Biochemist: The target is a CAP domain-containing protein from Hymenobacter, or possibly one domain of it: MKFLPLLVLVLFSTLTQASAPALTATRAAWTDVRATSTLLQQLNSYRRRSGLPPLVLSETACRAARLQAAYNLTHHTHGHYHPQYATPRERLMAVGHHFEKASGFVSYGFENCVRFRGMRAKDLRSIEEQILRAYQQSPKHNAALLDPNPTKVGIATLYDGDELQNSIVFCI

The starting antibody Fv, numbered sequentially along each chain, is: VH: EVQLQQSGTVLARPGASVKMSCEASGYNLTSYEMHWVKQRPGQGLEWIGAIDLSDGRTSYIQKFKGKAKLTAVTSTTSVYMELSSLTNEDSAVYYCTLYVVELDFDYWGQGTLVTVSA VL: EIVLTQSPVTLSVTPGDSVSLSCRASRDVEVFLHWFQQTSHESPRLLIKYISELDSGIPSRFSGSGSGTDFTLSINSVETEDFGMYFCQQTFGKPYTFGGGTKLEIK

A model of the two together, with the target as the first chain:
């Protein structure tokens, strides 16, 4: 009998930060499930069907996405909280992302995050479709997928043998 | 399979400029950065800078601002690095390395040797 | 700019020995710490990415560990092809930087 993975969608929530003890966490062993190219293809197909231009991968946006996904996986938490880089924009700045300034209104960095727990290795087949569907089924996350303002995207998908964390960072 | 081919050895005088190339082949991908690394004989690796192949945005470490200039032809996988005002300290092997999402810096060129002598 | 300090500068060993190479960062680089190998007259080769993930085709005698600012590359039972230079690199933020290197040489 197989258990379905527990799906936890992370919405932008209140930023009540709990102060954890000052412990140096050992970076947990995790792997990149190599979902970025396939998930980008599926996201861009979805955007095309909605009349939107495709997004282009950005190295620094991918590093910002990995920063959050790795934090969430290492600490077994979820959402957009990070004790040092509180927002997607701050994470983009920290990794040296060069923001394009087309006008005085362009200052983007927003993010979708999802956590799956109880994942077995066999459950990772079609993980890209599972991630995209999870975001599509949440109105706020779906609005991020279909936002017309970003031109660039970063994606990270990490797995530790039980928990999977995805982050998608949208920017210019 | 990705391959990076760099231009050949350069012999130059002090004060001159040199322009070298790096061409990526064998990949079908959407967006990448080409990075450049200097190595003097018997020395370590120094990161010089990078150029985003999709839009030409560049970044440099402070030591190489004004010394190195990275350019690319739009919609190609060919990049160039120009080194200006050459001195003996610029004698080195210069590597290009291609950042590919999920493979990171797995691809390196063979290096271009620059020798600056009077 | 983030400074990476590697130690020792040179490590002389006999094939079959197990060794550890150190890399210390001037600030927390999160997970963005990588290791490269360079044998004579060749381009650098990625060994380990994100602290501990072996790159494809890298033998399991190589391993990486650490967190925060202190990182270690370990080689269990050094083989003759392992002699050469080892560099750590941070890609937390641009400008990216390398450590000064550790030379692994035959005793």
């Amino acid at each position: 009998m197989k258990f379905l993975p527990l799906l936890v969608l992370v919405l932008f929530s209140t930023l009540t930060q709990a102060s954890a003890p000052a412990l140096t966490a050992t970076r947990a062993a995790w792997t990149d499930v190599r979902a970025t190219s396939t998930l980008l293809q599926q996201l861009n197909s979805y955007r095309r069907r909605s009349g939107l231009p495709p997004l282009v991968l950005s190295e620094t946006a991918c590093r910002a996405a990995r920063l959050q996904a790795a934090y969430n996986l290492t600490h077994h938490t979820h959402g957009h909280y990070h004790p040092q880089y509180a927002t997607p924009r701050e994470r983009l700045m920290a990794v040296g992302h060069h923001f394009e300034k087309a006008s005085g209104f362009v200052s983007y960095g927003f993010e979708n995050c999802v956590r799956f727990r109880g994942m077995r290795a066999k459950d990772l087949r079609s993980i890209e479709e599972q991630i995209l569907r999870a975001y599509q089924q949440s109105p706020k996350h779906n609005a991020a997928l279909l936002d017309p303002n970003p031109t660039k995207v970063g994606i990270a998908t990490l797995y530790d043998g039980d928990e999977l964390q995805n982050s998608i960072v949208f920017c210019i | 399979e990705v391959q990076l081919q760099q231009s050949g050895t350069v012999l130059a005088r002090p004060g001159a400029s040199v322009k070298m190339s790096c061409e990526a082949s064998g990949y079908n991908l959407t967006s990448y950065e080409m990075h450049w690394v200097k190595q003097r004989p018997g020395q370590g690796l120094e990161w010089i800078g990078a150029i985003d192949l999709s839009d030409g945005r560049t970044s440099y470490i402070q030591k190489f601002k004004g010394k190195a200039k990275l350019t690319a032809v739009t919609s190609t996988t060919s990049v160039y690095m120009e080194l200006s005002s050459l001195t003996n300290e610029d004698s080195a092997v210069y590597y290009c390395t291609l950042y590919v999402v999920e493979l990171d810096f797995d691809y390196w060129g063979q290096g271009t040797l620059v020798t600056v002598s009077a | 700019e983030i400074v990476l300090t590697q130690s020792p500068v040179t490590l002389s060993v006999t094939p079959g020995d197990s060794v550890s190479l150190s890399c210390r960062a001037s600030r927390d680089v999160e997970v963005f710490l990588h290791w490269f190998q360079q044998t004579s007259h060749e381009s650098p080769r990625l060994l380990i990415k994100y602290i501990s993930e072996l790159d494809s085709g890298i033998p399991s005698r190589f391993s990486g560990s650490g967190s925060g600012t202190d990182f270690t590359l370990s080689i269990n039972s050094v083989e003759t092809e392992d002699f050469g230079m080892y560099f750590c690199q941070q890609t937390f933020g641009k400008p990216y930087t390398f450590g000064g290197g550790t030379k692994l040489e035959i005793k």

Structural biologist: All the structures and outcomes we discuss are computed rather than measured, so real binding may differ.

Biochemist: With H: and L: marking the antibody chains and target residues unprefixed, step one pairs H:S59Y with L:T91W. H:Ser59 has no steady contact, while L:Thr91 in CDR-L3 hydrogen-bonds to Arg63. Is this variant worth pursuing?

Structural biologist: No, it is predicted to bind far worse, so we keep the starting design. No reliable pose emerges. Tryptophan may crowd Arg63, but either edit could be responsible.

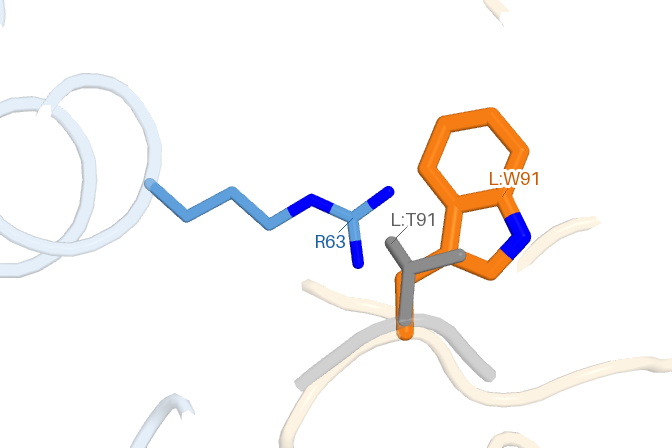
L:T91W beside Arg63, with the old side chain gray, the new one orange and the target blue. Throughout, dashed lines are the polar contacts of just the one model drawn; the text goes by what most predictions agree on, which may be fewer bonds.

Biochemist: Next come H:R57S and L:V31I. H:Arg57 in CDR-H2 salt-bridges Glu100 and hydrogen-bonds to the His98 backbone; L:Val31 in CDR-L1 rests on Trp30. Do they weaken binding?

Structural biologist: Yes, severely in the prediction, and both are dropped. The complex cannot be placed with confidence. Serine lacks arginine's reach and charge, a plausible but untested cause.

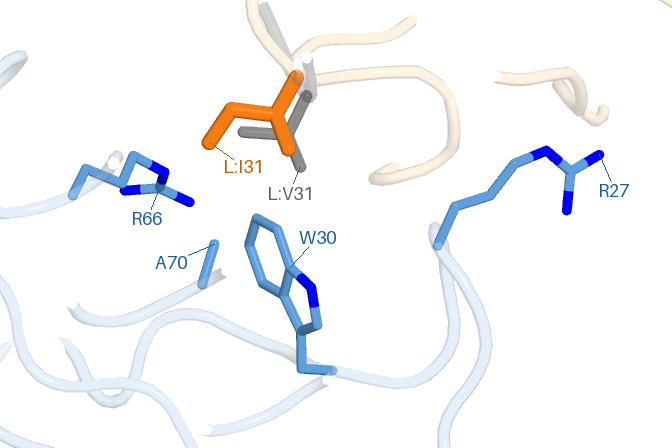
L:V31I with Arg27, Trp30, Arg66 and Ala70.

Biochemist: L:Ser52 in CDR-L2 holds nothing steadily, and L:Phe92 lies against Leu67, Tyr85 and Ala94. If I introduce L:S52Y and L:F92L, does binding go down?

Structural biologist: No, predicted binding goes up, making this the current lead. The pose shifts, L:Tyr52 covers the loop residues Ala28, Ala29 and Trp30, and the L:Leu92 backbone hydrogen-bonds to Arg63. A ring probably suits that nonpolar loop, though the edits share the credit.

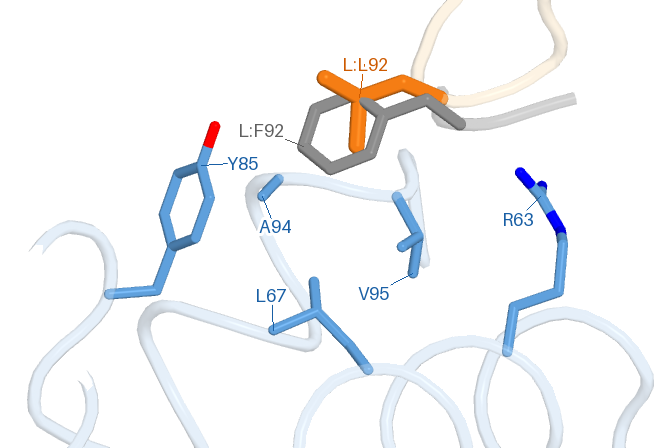
L:F92L with Arg63, Leu67, Tyr85, Ala94 and Val95.

Biochemist: H:Asp104 in CDR-H3 now salt-bridges Arg34, and L:Tyr52 covers that loop. Do H:D104L and L:Y52I cost us anything?

Structural biologist: Yes, much of the predicted binding is lost, so neither stays. The pose moves, H:Leu104 finds no steady partner, and L:Ile52 reaches only Ala29 and Trp30. Losing the charge pair and the broad ring could both matter.

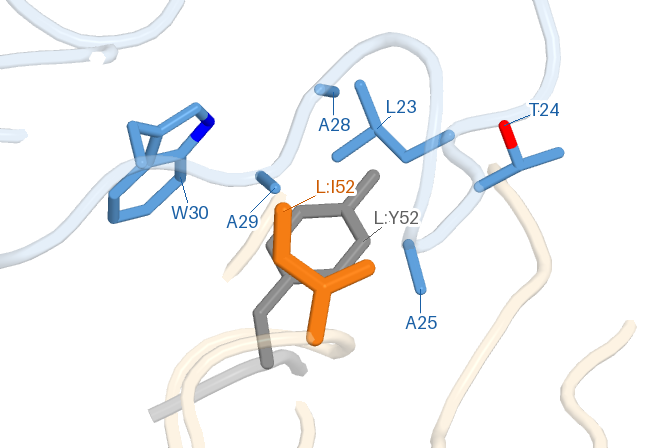
L:Y52I with Leu23, Thr24, Ala25, Ala28, Ala29 and Trp30.

Biochemist: L:Lys94 in CDR-L3 has no lasting target contact. What's the binding outcome of L:K94N?

Structural biologist: A large predicted reduction, so the current lead stands. L:Asn94 grazes Gly96, while L:Tyr52 loses Trp30 and L:Val31 loses Arg66. The local contacts don't explain so large an effect.

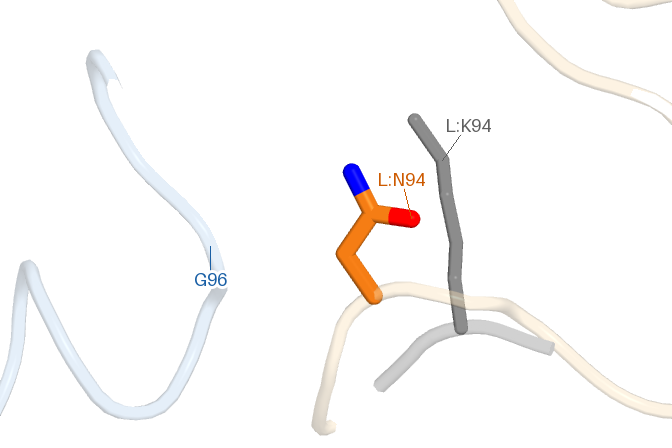
L:K94N beside Gly96.

Biochemist: H:Tyr99 in CDR-H3 only brushes Glu59. Does the H:Y99V variant retain less affinity than the current lead?

Structural biologist: Yes, far less is predicted, and tyrosine stays. The variant has no dependable pose. So light a contact hardly accounts for that; perhaps the ring supports the shape of CDR-H3.

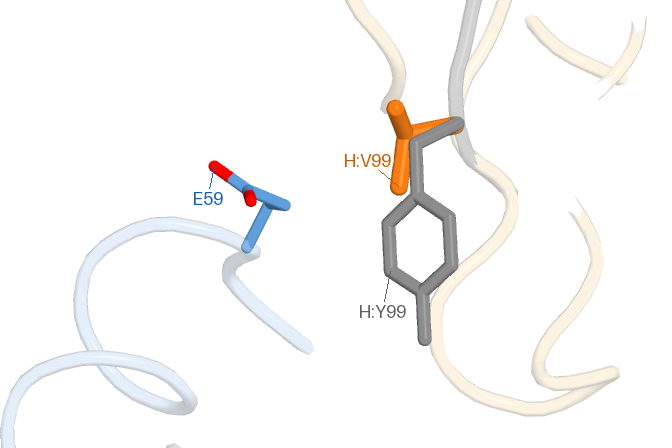
H:Y99V beside Glu59.

Biochemist: Now take L:E30K, L:V31Y and L:Y96W. L:Glu30 touches Leu67 and Tyr85 and hydrogen-bonds to His82. L:Val31 meets Trp30, Arg66 and Ala70, and L:Tyr96 hydrogen-bonds to Arg63. Is the combination worth pursuing?

Structural biologist: No, it is expected to bind far worse, and we discard it. No convincing pose forms. Tyrosine may be too bulky for valine's place against the helix, but the edits can't be separated.

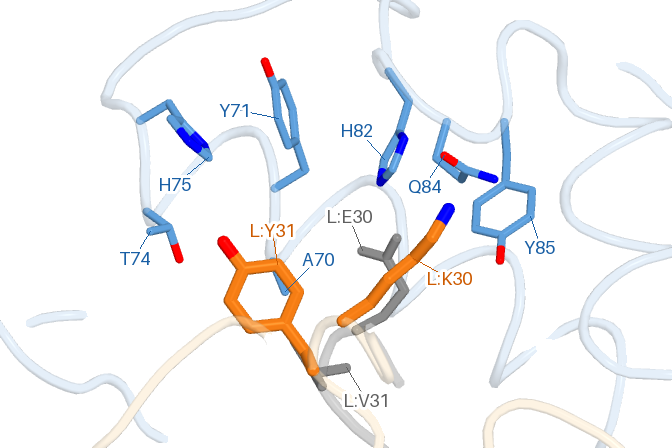
L:E30K and L:V31Y, laid onto the earlier design's pose, with Ala70, Tyr71, Thr74, His75, His82, Gln84 and Tyr85.

Biochemist: The next step combines H:Y32S in CDR-H1, H:D106L in CDR-H3 and L:K94N. None of the old residues steadily touches the target. Does this weaken binding?

Structural biologist: No, it strengthens predicted binding and becomes the current lead. The new residues make no steady contact either, and the L:Leu92 bond to Arg63 disappears, so contacts don't explain the gain. Since L:K94N did badly alone, its effect seems to depend on the heavy-chain edits.

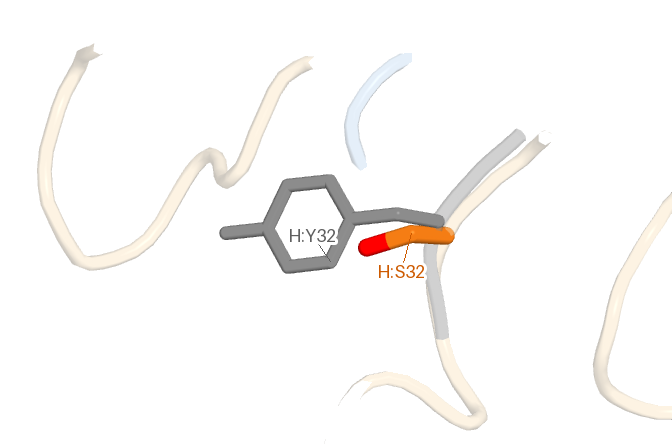
H:Y32S, with no target residue close enough to draw.

Biochemist: L:Val31 and L:Tyr50 both lean on Trp30 and Arg66, and L:Tyr52 on Ala29 and Trp30. If I introduce L:V31S, L:Y50F and L:Y52K, does binding fall?

Structural biologist: Yes, it drops steeply in the model, so we keep none of them. In a shifted pose, L:Ser31 skims Arg66 and Ala70, L:Phe50 keeps only Arg66, and L:Lys52 has no steady partner. Uncovering Trp30 probably hurts, and the salt bridge from H:Asp104 to Arg34 also breaks.

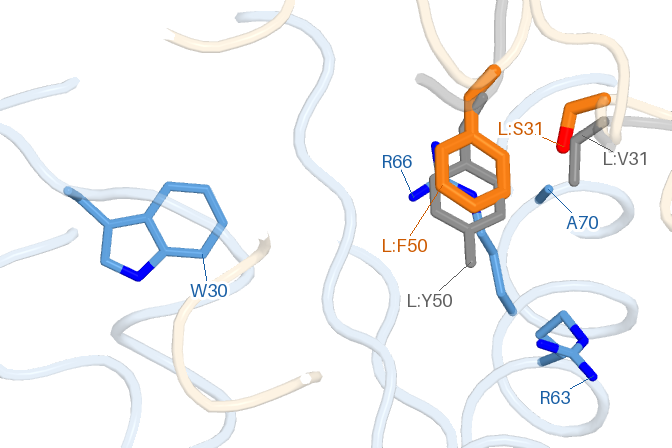
L:Y50F and L:V31S with Trp30, Arg63, Arg66 and Ala70.

Biochemist: H:Arg57 lies on His98 and L:Tyr52 on Ala29 and Trp30. L:Glu53 salt-bridges Arg34 and Arg66, though it sits near Asp32. Do H:R57L, L:Y52S and L:E53Y cost us binding?

Structural biologist: Yes, the predicted loss is large, and the current lead is unchanged. The pose shifts. H:Leu57 still meets His98, L:Ser52 hydrogen-bonds to the Arg27 backbone, and L:Tyr53 just reaches Asp32. The lost ring packing and salt bridges, including that of H:Asp104, likely outweigh the new contacts.

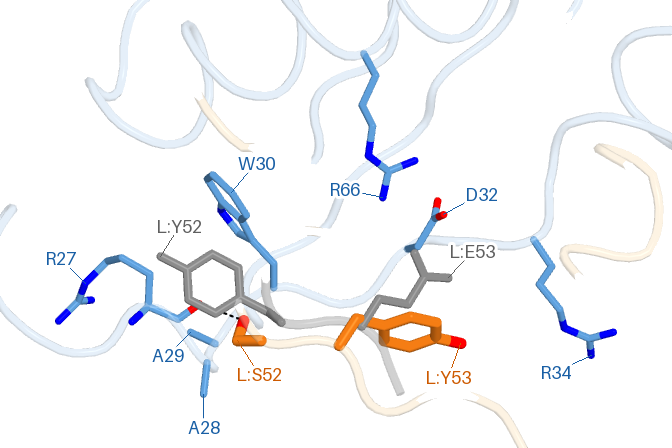
L:Y52S and L:E53Y with Arg27, Ala28, Ala29, Trp30, Asp32, Arg34 and Arg66.

Biochemist: What's the binding outcome of L:Y52E alone, replacing the ring on Ala29 and Trp30?

Structural biologist: A predicted reduction, so tyrosine remains. L:Glu52 scarcely reaches Ala29 and leaves Trp30 as the pose shifts. This isolates the position, and suggests the nonpolar loop prefers a broad aromatic face to a charge.

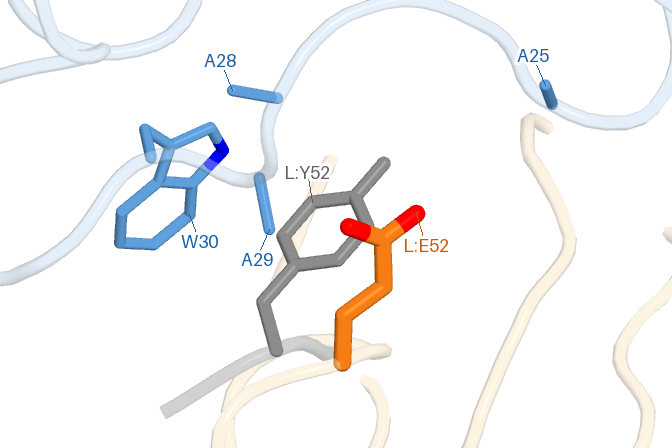
L:Y52E with Ala25, Ala28, Ala29 and Trp30.

Biochemist: H:Glu33 in CDR-H1 sits near the target's Glu59, which is also negative. Does the H:E33K variant retain less affinity than the current lead?

Structural biologist: No, it is predicted to hold more, and we carry it forward. H:Lys33 only grazes Gly96 and shows no salt bridge to Glu59, so relief of repulsion is the likely reason.

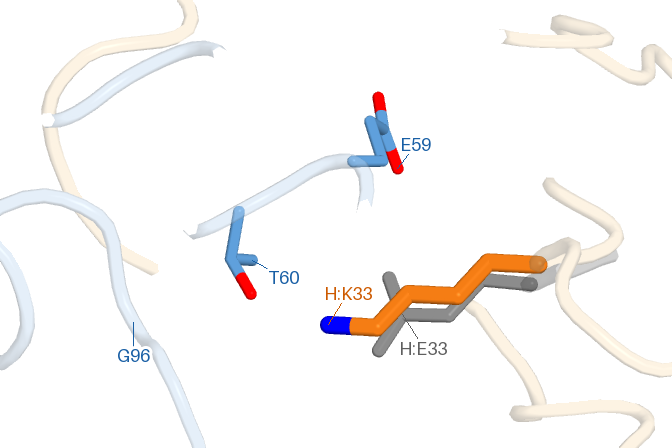
H:E33K with Glu59, Thr60 and Gly96.

Biochemist: L:Tyr96 in CDR-L3 hydrogen-bonds to Arg63. Is L:Y96W worth pursuing on its own?

Structural biologist: No, its modelled binding is worse, so the current lead holds. L:Trp96 makes only glancing contact with Glu59 and Arg63. Losing the hydroxyl's hydrogen bond probably costs something when nothing compensates.

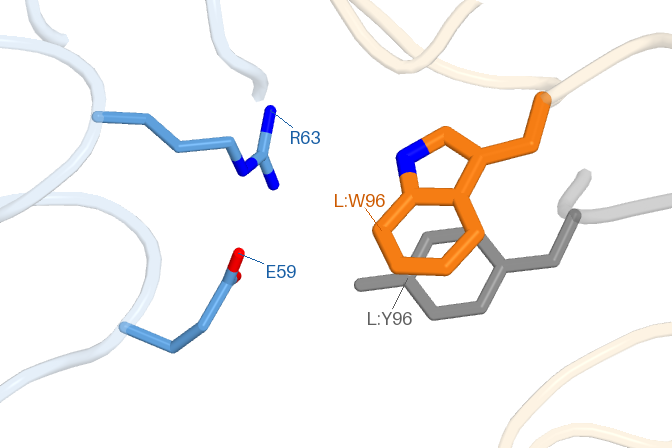
L:Y96W with Glu59 and Arg63.

Biochemist: Consider L:E30Q, L:P95A and L:Y96W together. L:Glu30 hydrogen-bonds to His82 and rests on Tyr85, L:Pro95 has no steady contact, and L:Tyr96 bonds to Arg63. Do they weaken binding?

Structural biologist: No, they strengthen it in the prediction, and all are kept. L:Gln30 hydrogen-bonds to His82 and Gln84 and lies against Leu67 and Tyr85. L:Ala95 and L:Trp96 have no steady contact, but L:Asp28 gains a bond to Gln84 and the L:Leu92 backbone regains Arg63. Glutamine's amide can both donate and accept hydrogen bonds, and removing proline may relax CDR-L3. Either could offset the tryptophan.

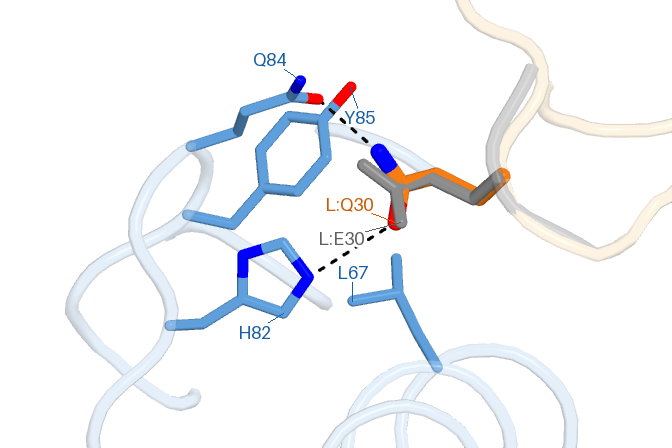
L:E30Q with Leu67, His82, Gln84 and Tyr85.

Biochemist: Which design is best overall?

Structural biologist: This one, with a confident interface and far better predicted binding than the start. It carries H:Y32S, H:E33K, H:D106L, L:E30Q, L:S52Y, L:F92L, L:K94N, L:P95A and L:Y96W: VH: EVQLQQSGTVLARPGASVKMSCEASGYNLTSSKMHWVKQRPGQGLEWIGAIDLSDGRTSYIQKFKGKAKLTAVTSTTSVYMELSSLTNEDSAVYYCTLYVVELDFLYWGQGTLVTVSA VL: EIVLTQSPVTLSVTPGDSVSLSCRASRDVQVFLHWFQQTSHESPRLLIKYIYELDSGIPSRFSGSGSGTDFTLSINSVETEDFGMYFCQQTLGNAWTFGGGTKLEIK

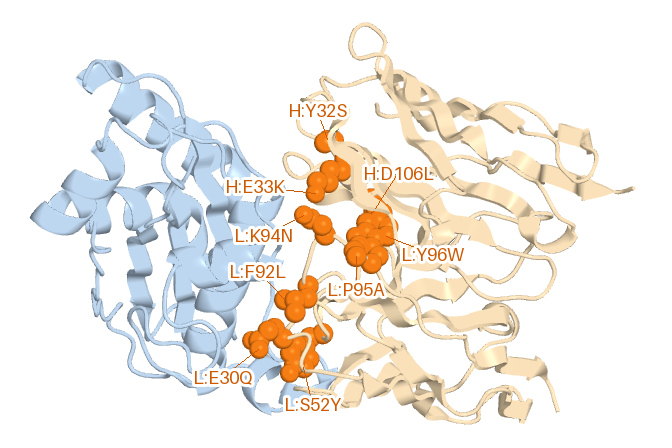
The whole final complex, with the target pale blue, the binder pale orange and the changed side chains as orange spheres.

Biochemist: So what does this target want from a binder?

Structural biologist: The predictions favor nonpolar cover for Ala29, Trp30 and the neighboring helix: an aromatic L:Tyr52, a compact L:Val31, and the rings of L:Phe32 and L:Tyr50 against Arg63 and Arg66. Arg63 also takes hydrogen bonds from the backbone of L:Thr91, L:Leu92 and L:Gly93, while His82 and Gln84 appear to suit an amide at L:30.

On the heavy chain, they favor keeping H:Tyr99 by Glu59, the nonpolar H:Val101 against Leu57 and Cys62, the long H:Arg57 on His98, and the acidic H:Asp104 paired with Arg34.

They disfavor an acid at H:33, trading away the rings at L:52 or H:99 and, less certainly, extra bulk at L:31 or L:91. L:K94N and L:Y96W each lower predicted binding alone, so they are best used only alongside the edits they were accepted with.